# Editing a minibinder against a Cytophagales response regulator

The starting design is a 69-residue helical minibinder that lays its second and third helices against a two-component response regulator from Cytophagales, possibly one domain of that protein.

Target: MATTFCKIVWLIDDDEVAIYIHEKIIHAQQFTEKVITYITIDESLASLQLATQSLNISFPDIIFLDMEMPGLDGWDFIAAFQNLPENVKEKCQLYMLSSSVDESDVQRARQFRDVCSFISKPLTTGVLQEIKASAASTRQ

Starting binder: MEEFLERLEDRGFSEEDRKFMRRQIERAKRGDKKGLRFLKGLYVLFREELGIKDPELVRALQRLIEEFQ

Predicted structure:
Amino acid sequence: MATTFCKIVWLIDDDEVAIYIHEKIIHAQQFTEKVITYITIDESLASLQLATQSLNISFPDIIFLDMEMPGLDGWDFIAAFQNLPENVKEKCQLYMLSSSVDESDVQRARQFRDVCSFISKPLTTGVLQEIKASAASTRQ
Amino acid sequence: MEEFLERLEDRGFSEEDRKFMRRQIERAKRGDKKGLRFLKGLYVLFREELGIKDPELVRALQRLIEEFQ
């Protein structure tokens, strides 16, 4: 039982419109205490490293990762995340977001054991409720 | 535009929200596709995710979308 279901959510997306819409939905559901946004994969990877070392950044409980980003893409983030120590990742759930669900991307995502699921954008109330239910049942 | 933004205040949207929305409306007015995409996304957000039950607000948003298509 929690007043929020988690404390820290990362939104990794370069689209300010998507960020705005998703933040509104996340806050409307009282999903988390804090949303931190990263508009590039480079920025998010730097923060991921700092969070892993507990250097002034707390590790996120949930990551919503947009797969359609210029430059380094979401797959680069997923690869880096997968290389982290298991005890660091244990409480973190990584979700992939895309504007369209491509079967080839779904199959590729299933090869990464650290990816919880592949979600079609936009995030919805229903999706957030499903995540809340899943997180409560799989973790303390 | 001013009618829409004024009604947002009555629904608890912050000044920061209204500034962001104004920027996107101005982009749409200048033909920037991202501005129009925001307005369409906001319409879905209002109706389907936030459950806003203000017909005048929703119609004002619809008129903005139609104006810039």

Nothing here was measured for binding: the structures and outcomes all come from computational prediction.

The binder's F20, M21, F38 and L45 cover a largely hydrophobic helical face formed by target V17, Y20, I21 and I25. Around it, binder D17 pairs with target K24, binder Q24 and R27 meet target E16, and binder E49 reaches target T125. All edits are to the binder, and each variant is made from and compared with the template, the best design so far.

## D17F, F38V, E49S

D17 hydrogen-bonds to target Y20 and pairs with K24, F38 rests on target V17 and Y20, and E49 hydrogen-bonds to target T125. What happens when both acids go and the ring becomes valine?

The variant scores far below the template, with no reliable pose. Removing polar anchors and hydrophobic bulk together may leave too little grip.

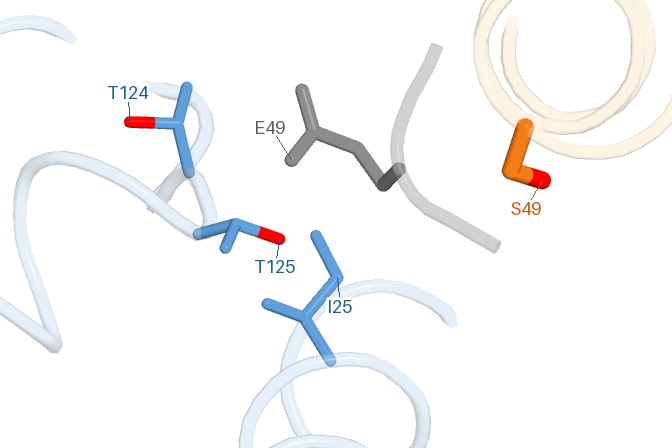
E49S, laid onto the template's pose near target I25, T124 and T125, with the old side chain gray, the new one orange and target residues blue. Dashes in these pictures mark polar contacts in a single prediction; the text goes by what most predictions agree on, which may be fewer bonds.

## K34M, G41A, E49D

K34 grazes target V17, G41 grazes target I21, and E49 holds target T125. How do two nonpolar replacements and a shorter acid fare?

They bring a predicted gain and become the template. M34 packs against target V17 and A41 against I21, while D49 keeps the hydrogen bonds to T125. Fuller hydrophobic packing plausibly helps, though no edit is isolated.

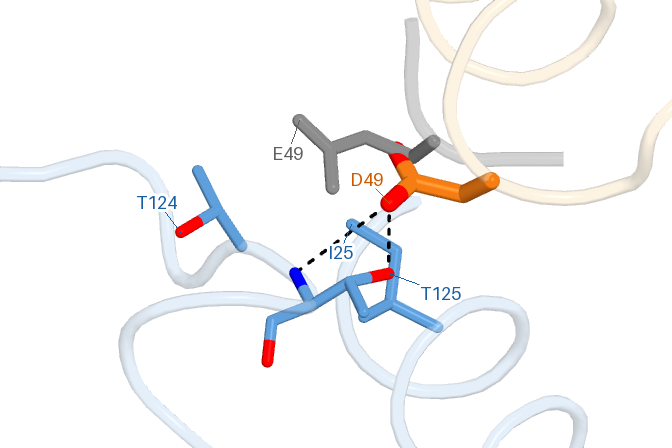
E49D beside target I25, T124 and T125.

## D17W, F38M, L45D

D17 holds target Y20 and K24, F38 covers target V17 and Y20, and L45 lies across target I21, K24 and I25. Can an acid leave one site and appear at another?

The predicted loss is large, and the binder finds no convincing placement. A carboxylate against two isoleucines is a likely liability.

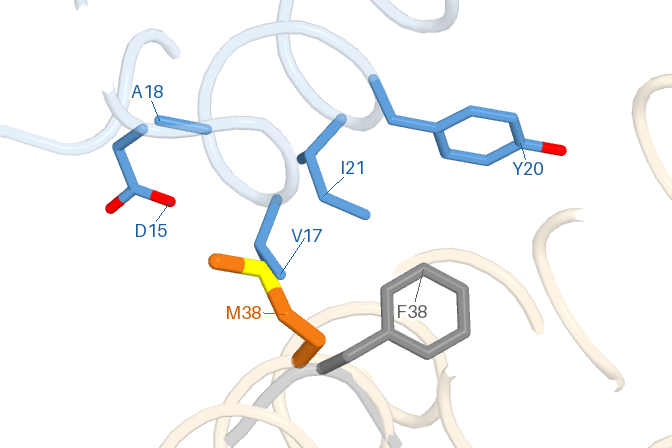
F38M, laid onto the template's pose near target V17, Y20 and I21.

## D17E, R27N, D49T

D17 pairs with target K24, R27 pairs with target E16, and D49 bonds to target T125. Will other polar residues serve?

This variant is far inferior by the score, and its pose is uncertain. Asparagine cannot form a salt bridge, and the other edits alter reach, which may matter for hydrogen bonding.

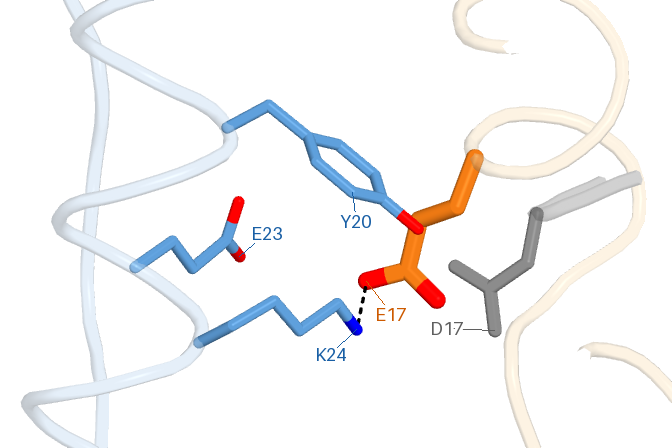
D17E near target Y20, E23 and K24.

## F20V, R27H, F38V

F20 lies on target E16 and Y20, R27 pairs with target E16, and F38 covers target V17 and Y20. What do smaller side chains do here?

They score far below the template and yield no dependable complex. Valines probably cannot fill the space of the rings.

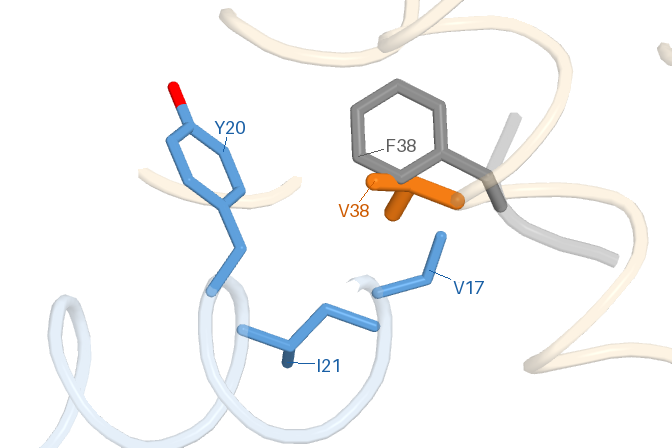
F38V near target V17, Y20 and I21.

## F13V, L42I, D49P

F13, in a loop, has no stable target contact, L42 brushes target I21, and D49 bonds to target T125. How much do these positions matter?

A large predicted loss follows, without a trustworthy pose. Proline removes the hydrogen-bonding side chain and may distort the third helix.

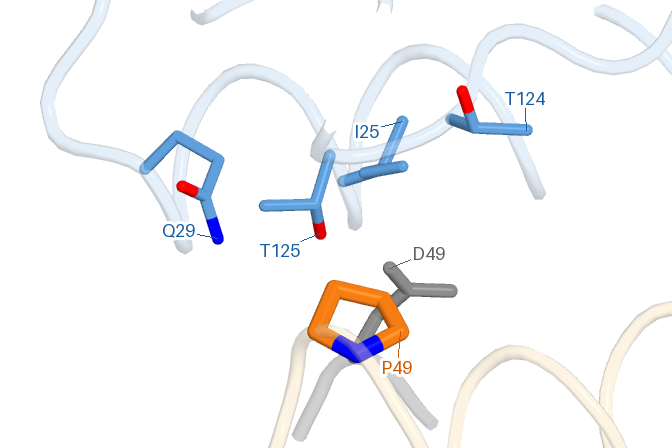
D49P near target I25, Q29, T124 and T125.

## Q24M, F38Y

Q24 hydrogen-bonds to target E16, and F38 sits on target V17 and Y20. What comes of giving up an amide and adding a hydroxyl?

The variant scores far above the template and replaces it. The pose shifts: M24 spans target V17, Y20 and I21, while Y38 meets target V17, A18, I21 and P122. Binder R27 switches from target E16 to D15, and binder M34 leaves target V17. Broader nonpolar coverage likely helps, with credit shared by the pair.

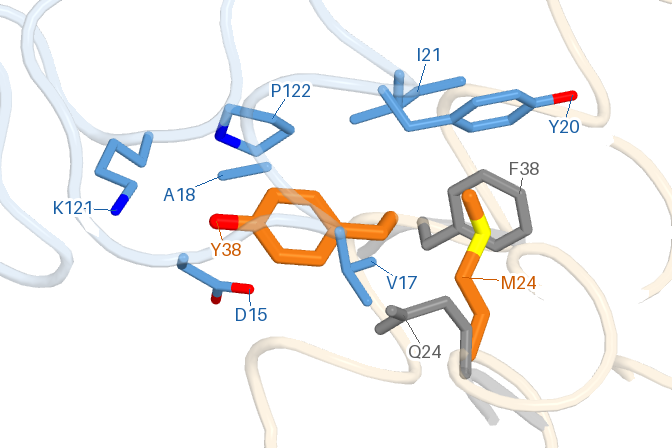
F38Y and Q24M, with the old binder laid onto the new pose, near target V17, Y20, I21 and P122.

## M24L, Y38F, A41R

M24 and Y38 flank target V17 and I21, while A41 only skims target I21, I25 and P122. What if leucine, phenylalanine and a long arginine take over?

The result is a large predicted loss. R41 gains hydrogen bonds to target T125 and the L123 backbone, but L24 loses target Y20 and F38 loses target V17. The new bonds may not repay disturbed central packing.

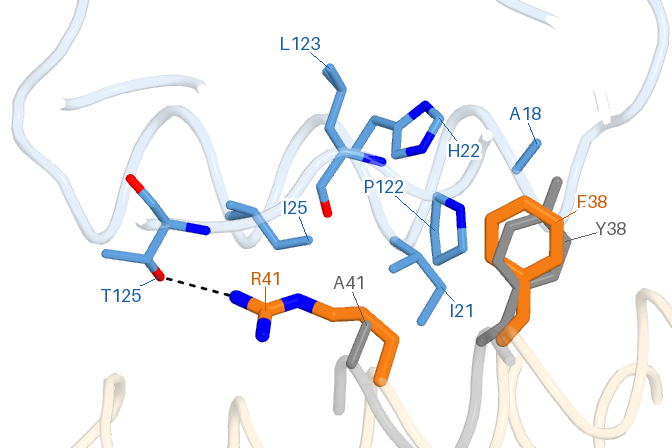
Y38F and A41R among target I21, I25, P122, L123 and T125.

## R23V, R37D, L42V

R23 pairs with target E16, R37 hydrogen-bonds to the target S99 backbone, and L42 packs against target I21. Are the arginines replaceable?

This variant is inferior by the score. Some packing survives at each position, but the salt bridge and backbone bond disappear. Aspartate cannot donate as arginine does, and negative charge may suit this acidic neighborhood poorly.

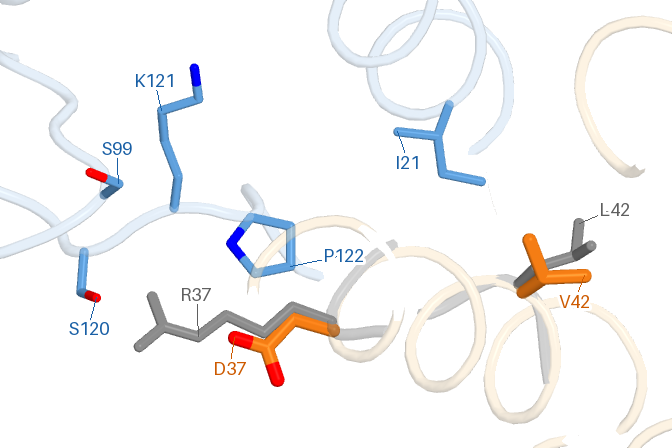
R37D and L42V near target I21, S99 and P122.

## M21L, Y38N, L42S

M21 brushes target Y20, Y38 stretches from target V17 to P122, and L42 meets target I21. How does a more polar third helix perform?

It scores far below the template. N38 retains only target V17, S42 scarcely reaches target I21, and L21 makes no lasting contact. The hydrophobic face probably goes underfilled.

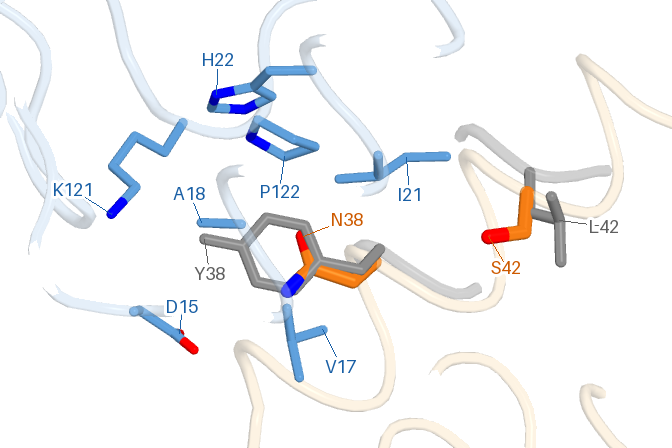
Y38N and L42S near target V17, I21 and P122.

## M24E, D49L

M24 covers target V17, Y20 and I21, while D49 now merely grazes target A28. What if acid and hydrophobe trade places?

The predicted loss is large, with no settled pose. Burying glutamate against nonpolar side chains is the likelier culprit.

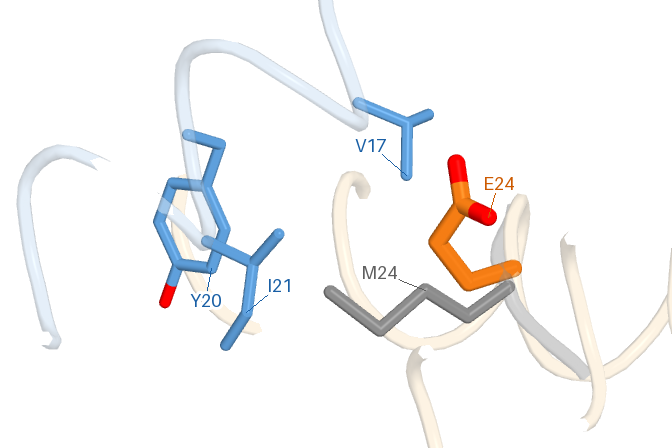
M24E, laid onto the template's pose near target V17, Y20 and I21.

## F20L, A41P, L42A

F20 rests on target E16, V17 and Y20, A41 lies near target P122, and L42 contacts target I21. What follows from trimming two side chains and adding proline?

The variant is far inferior by the score and cannot be placed with confidence. A mid-helix proline may disrupt the backbone while the trimming removes packing.

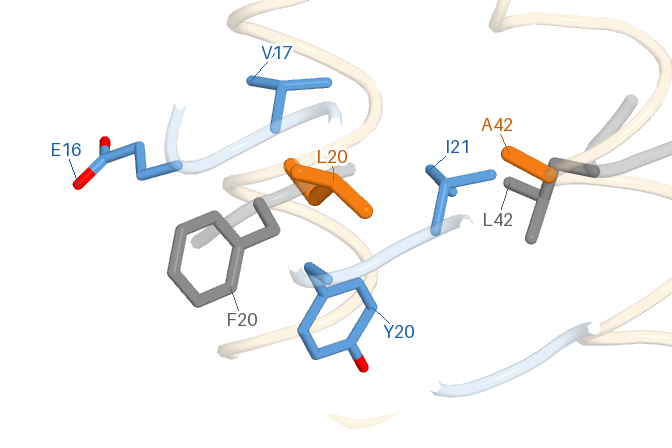
F20L and L42A near target E16, V17, Y20 and I21.

## F20L, Y38F, L42Y

F20 and Y38 both touch target V17, and L42 touches target I21. Can the aromatic groups be redistributed?

This arrangement scores below the template. F38 and Y42 keep their predecessors' partners, while binder L20 and R23 lose target V17. Such modest contact changes do not clearly explain the drop.

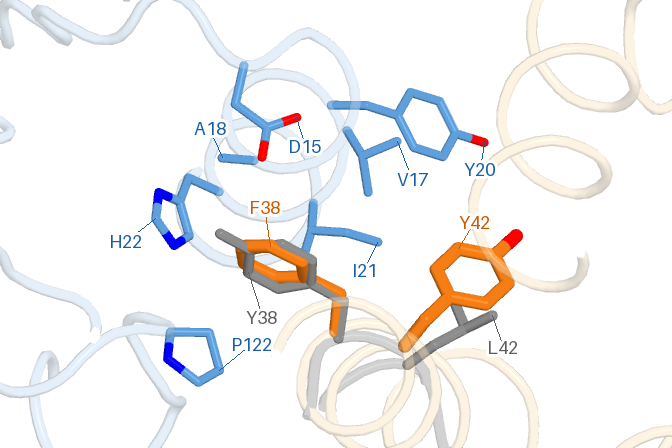
Y38F and L42Y near target V17, I21 and P122.

## D17I, M24L, D49V

D17 holds target Y20 and K24, M24 spans the hydrophobic face, and D49 skims target A28. What does an all-aliphatic set achieve?

It produces a large predicted loss. I17 and L24 make only glancing contacts, and V49 has no steady partner. Hydrophobicity apparently cannot replace a salt bridge and a close fit.

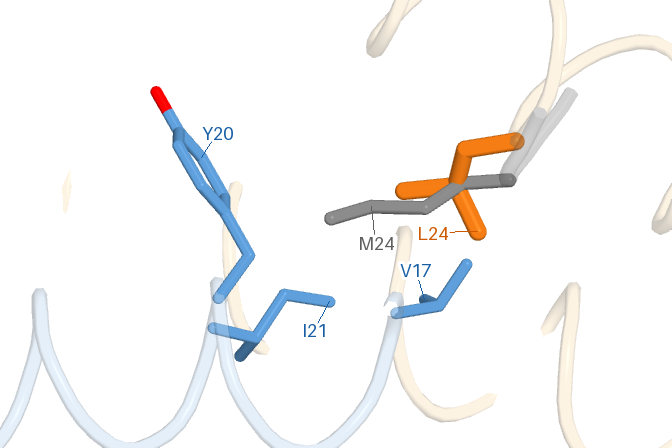
M24L beside target V17, Y20 and I21.

## R27H, M34A, Y38W

R27 pairs with target D15, M34 lies on target S99 and K121, and Y38 sits between target V17 and P122. Does a bigger ring go well with shorter neighbors?

The variant falls far below the template in score, and no credible pose emerges. Tryptophan may crowd its site while the other edits surrender peripheral contacts.

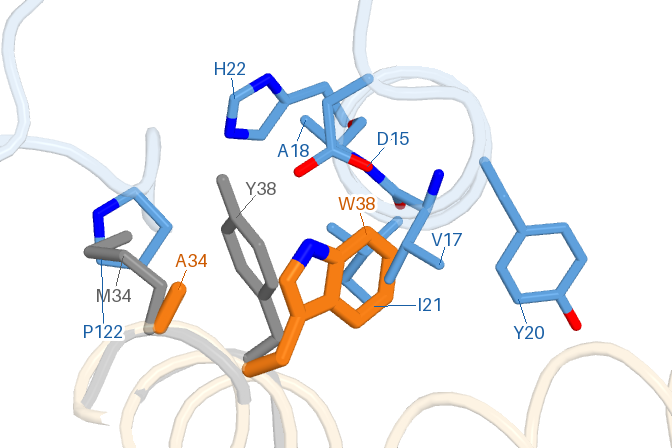
Y38W and M34A, laid onto the template's pose near target D15, V17, I21 and P122.

## M24I, F46L

M24 touches target V17, Y20 and I21, whereas F46 has no regular target contact. What do these hydrophobic swaps change?

The score is about level, so the template stays. I24 keeps only target V17, and binder K33 gains a hydrogen bond to target S99. That bond may compensate, or methionine's full reach may be dispensable.

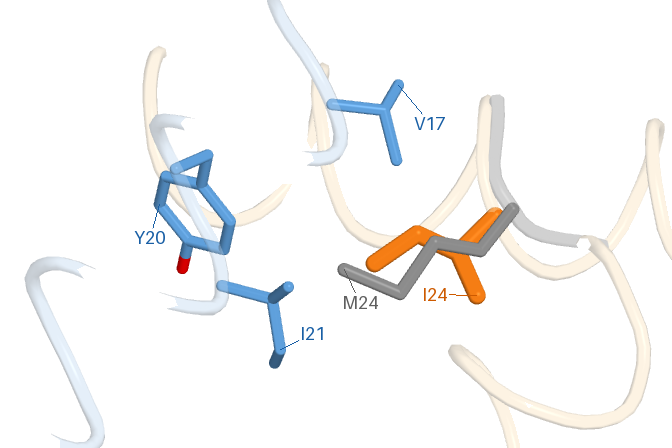
M24I beside target V17, Y20 and I21.

## F20Y, M21I, I65V

F20 rests on target E16, V17 and Y20, M21 brushes target Y20, and I65 has no steady target contact. How do three conservative edits turn out?

The variant is superior by the score and becomes the template. Binder I21 now packs against target Y20, while binder Y20 keeps target E16 and Y20 but loses V17. Binder D49 hydrogen-bonds to target Q29 and T125, although similar bonds appeared in an inferior variant. Snugger packing around the target's tyrosine may contribute.

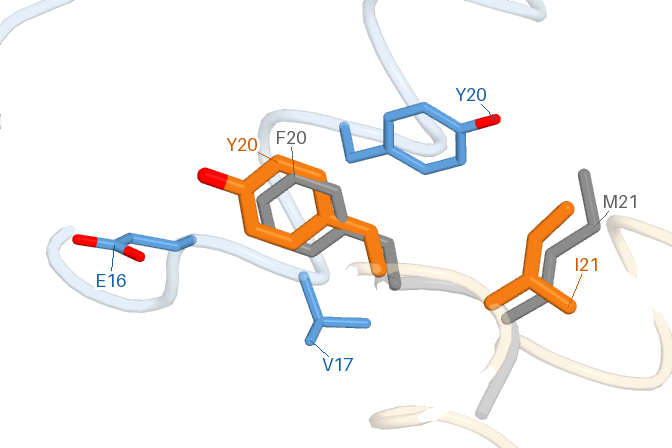
F20Y and M21I beside target E16, V17 and Y20.

## What this target wants from a binder

The best design carries F20Y, M21I, Q24M, K34M, F38Y, G41A, E49D and I65V. It scores far above the start, with a confidently predicted interface.

Final binder: MEEFLERLEDRGFSEEDRKYIRRMIERAKRGDKMGLRYLKALYVLFREDLGIKDPELVRALQRLVEEFQ

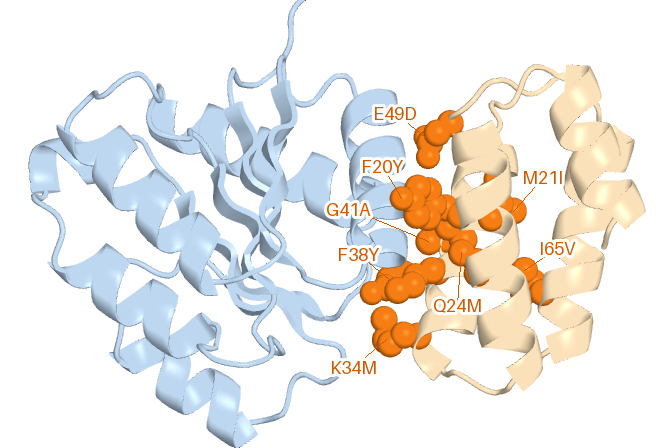
The final complex, with the target pale blue, the binder pale orange and side chains that differ from the start as orange spheres.

Because edits came in groups, individual preferences remain inferences. The predictions favor a hydrophobic center over target V17, Y20, I21 and I25: an aromatic residue at binder position 20, nonpolar side chains at 21 and 24, alanine at 41, and leucines at 42 and 45. Tyrosine at 38 links this center to target P122 and hydrogen-bonds to target K121, which binder M34 also touches.

At the rim, they favor complementary polar groups: binder D17 for target Y20 and K24, R23 and R27 for target E16 and D15, R37 for the target S99 backbone, and D49 for target Q29 and T125.

They argue against charges in the center, small replacements for the aromatic rings, proline in the third helix, and giving up the rim's salt bridges.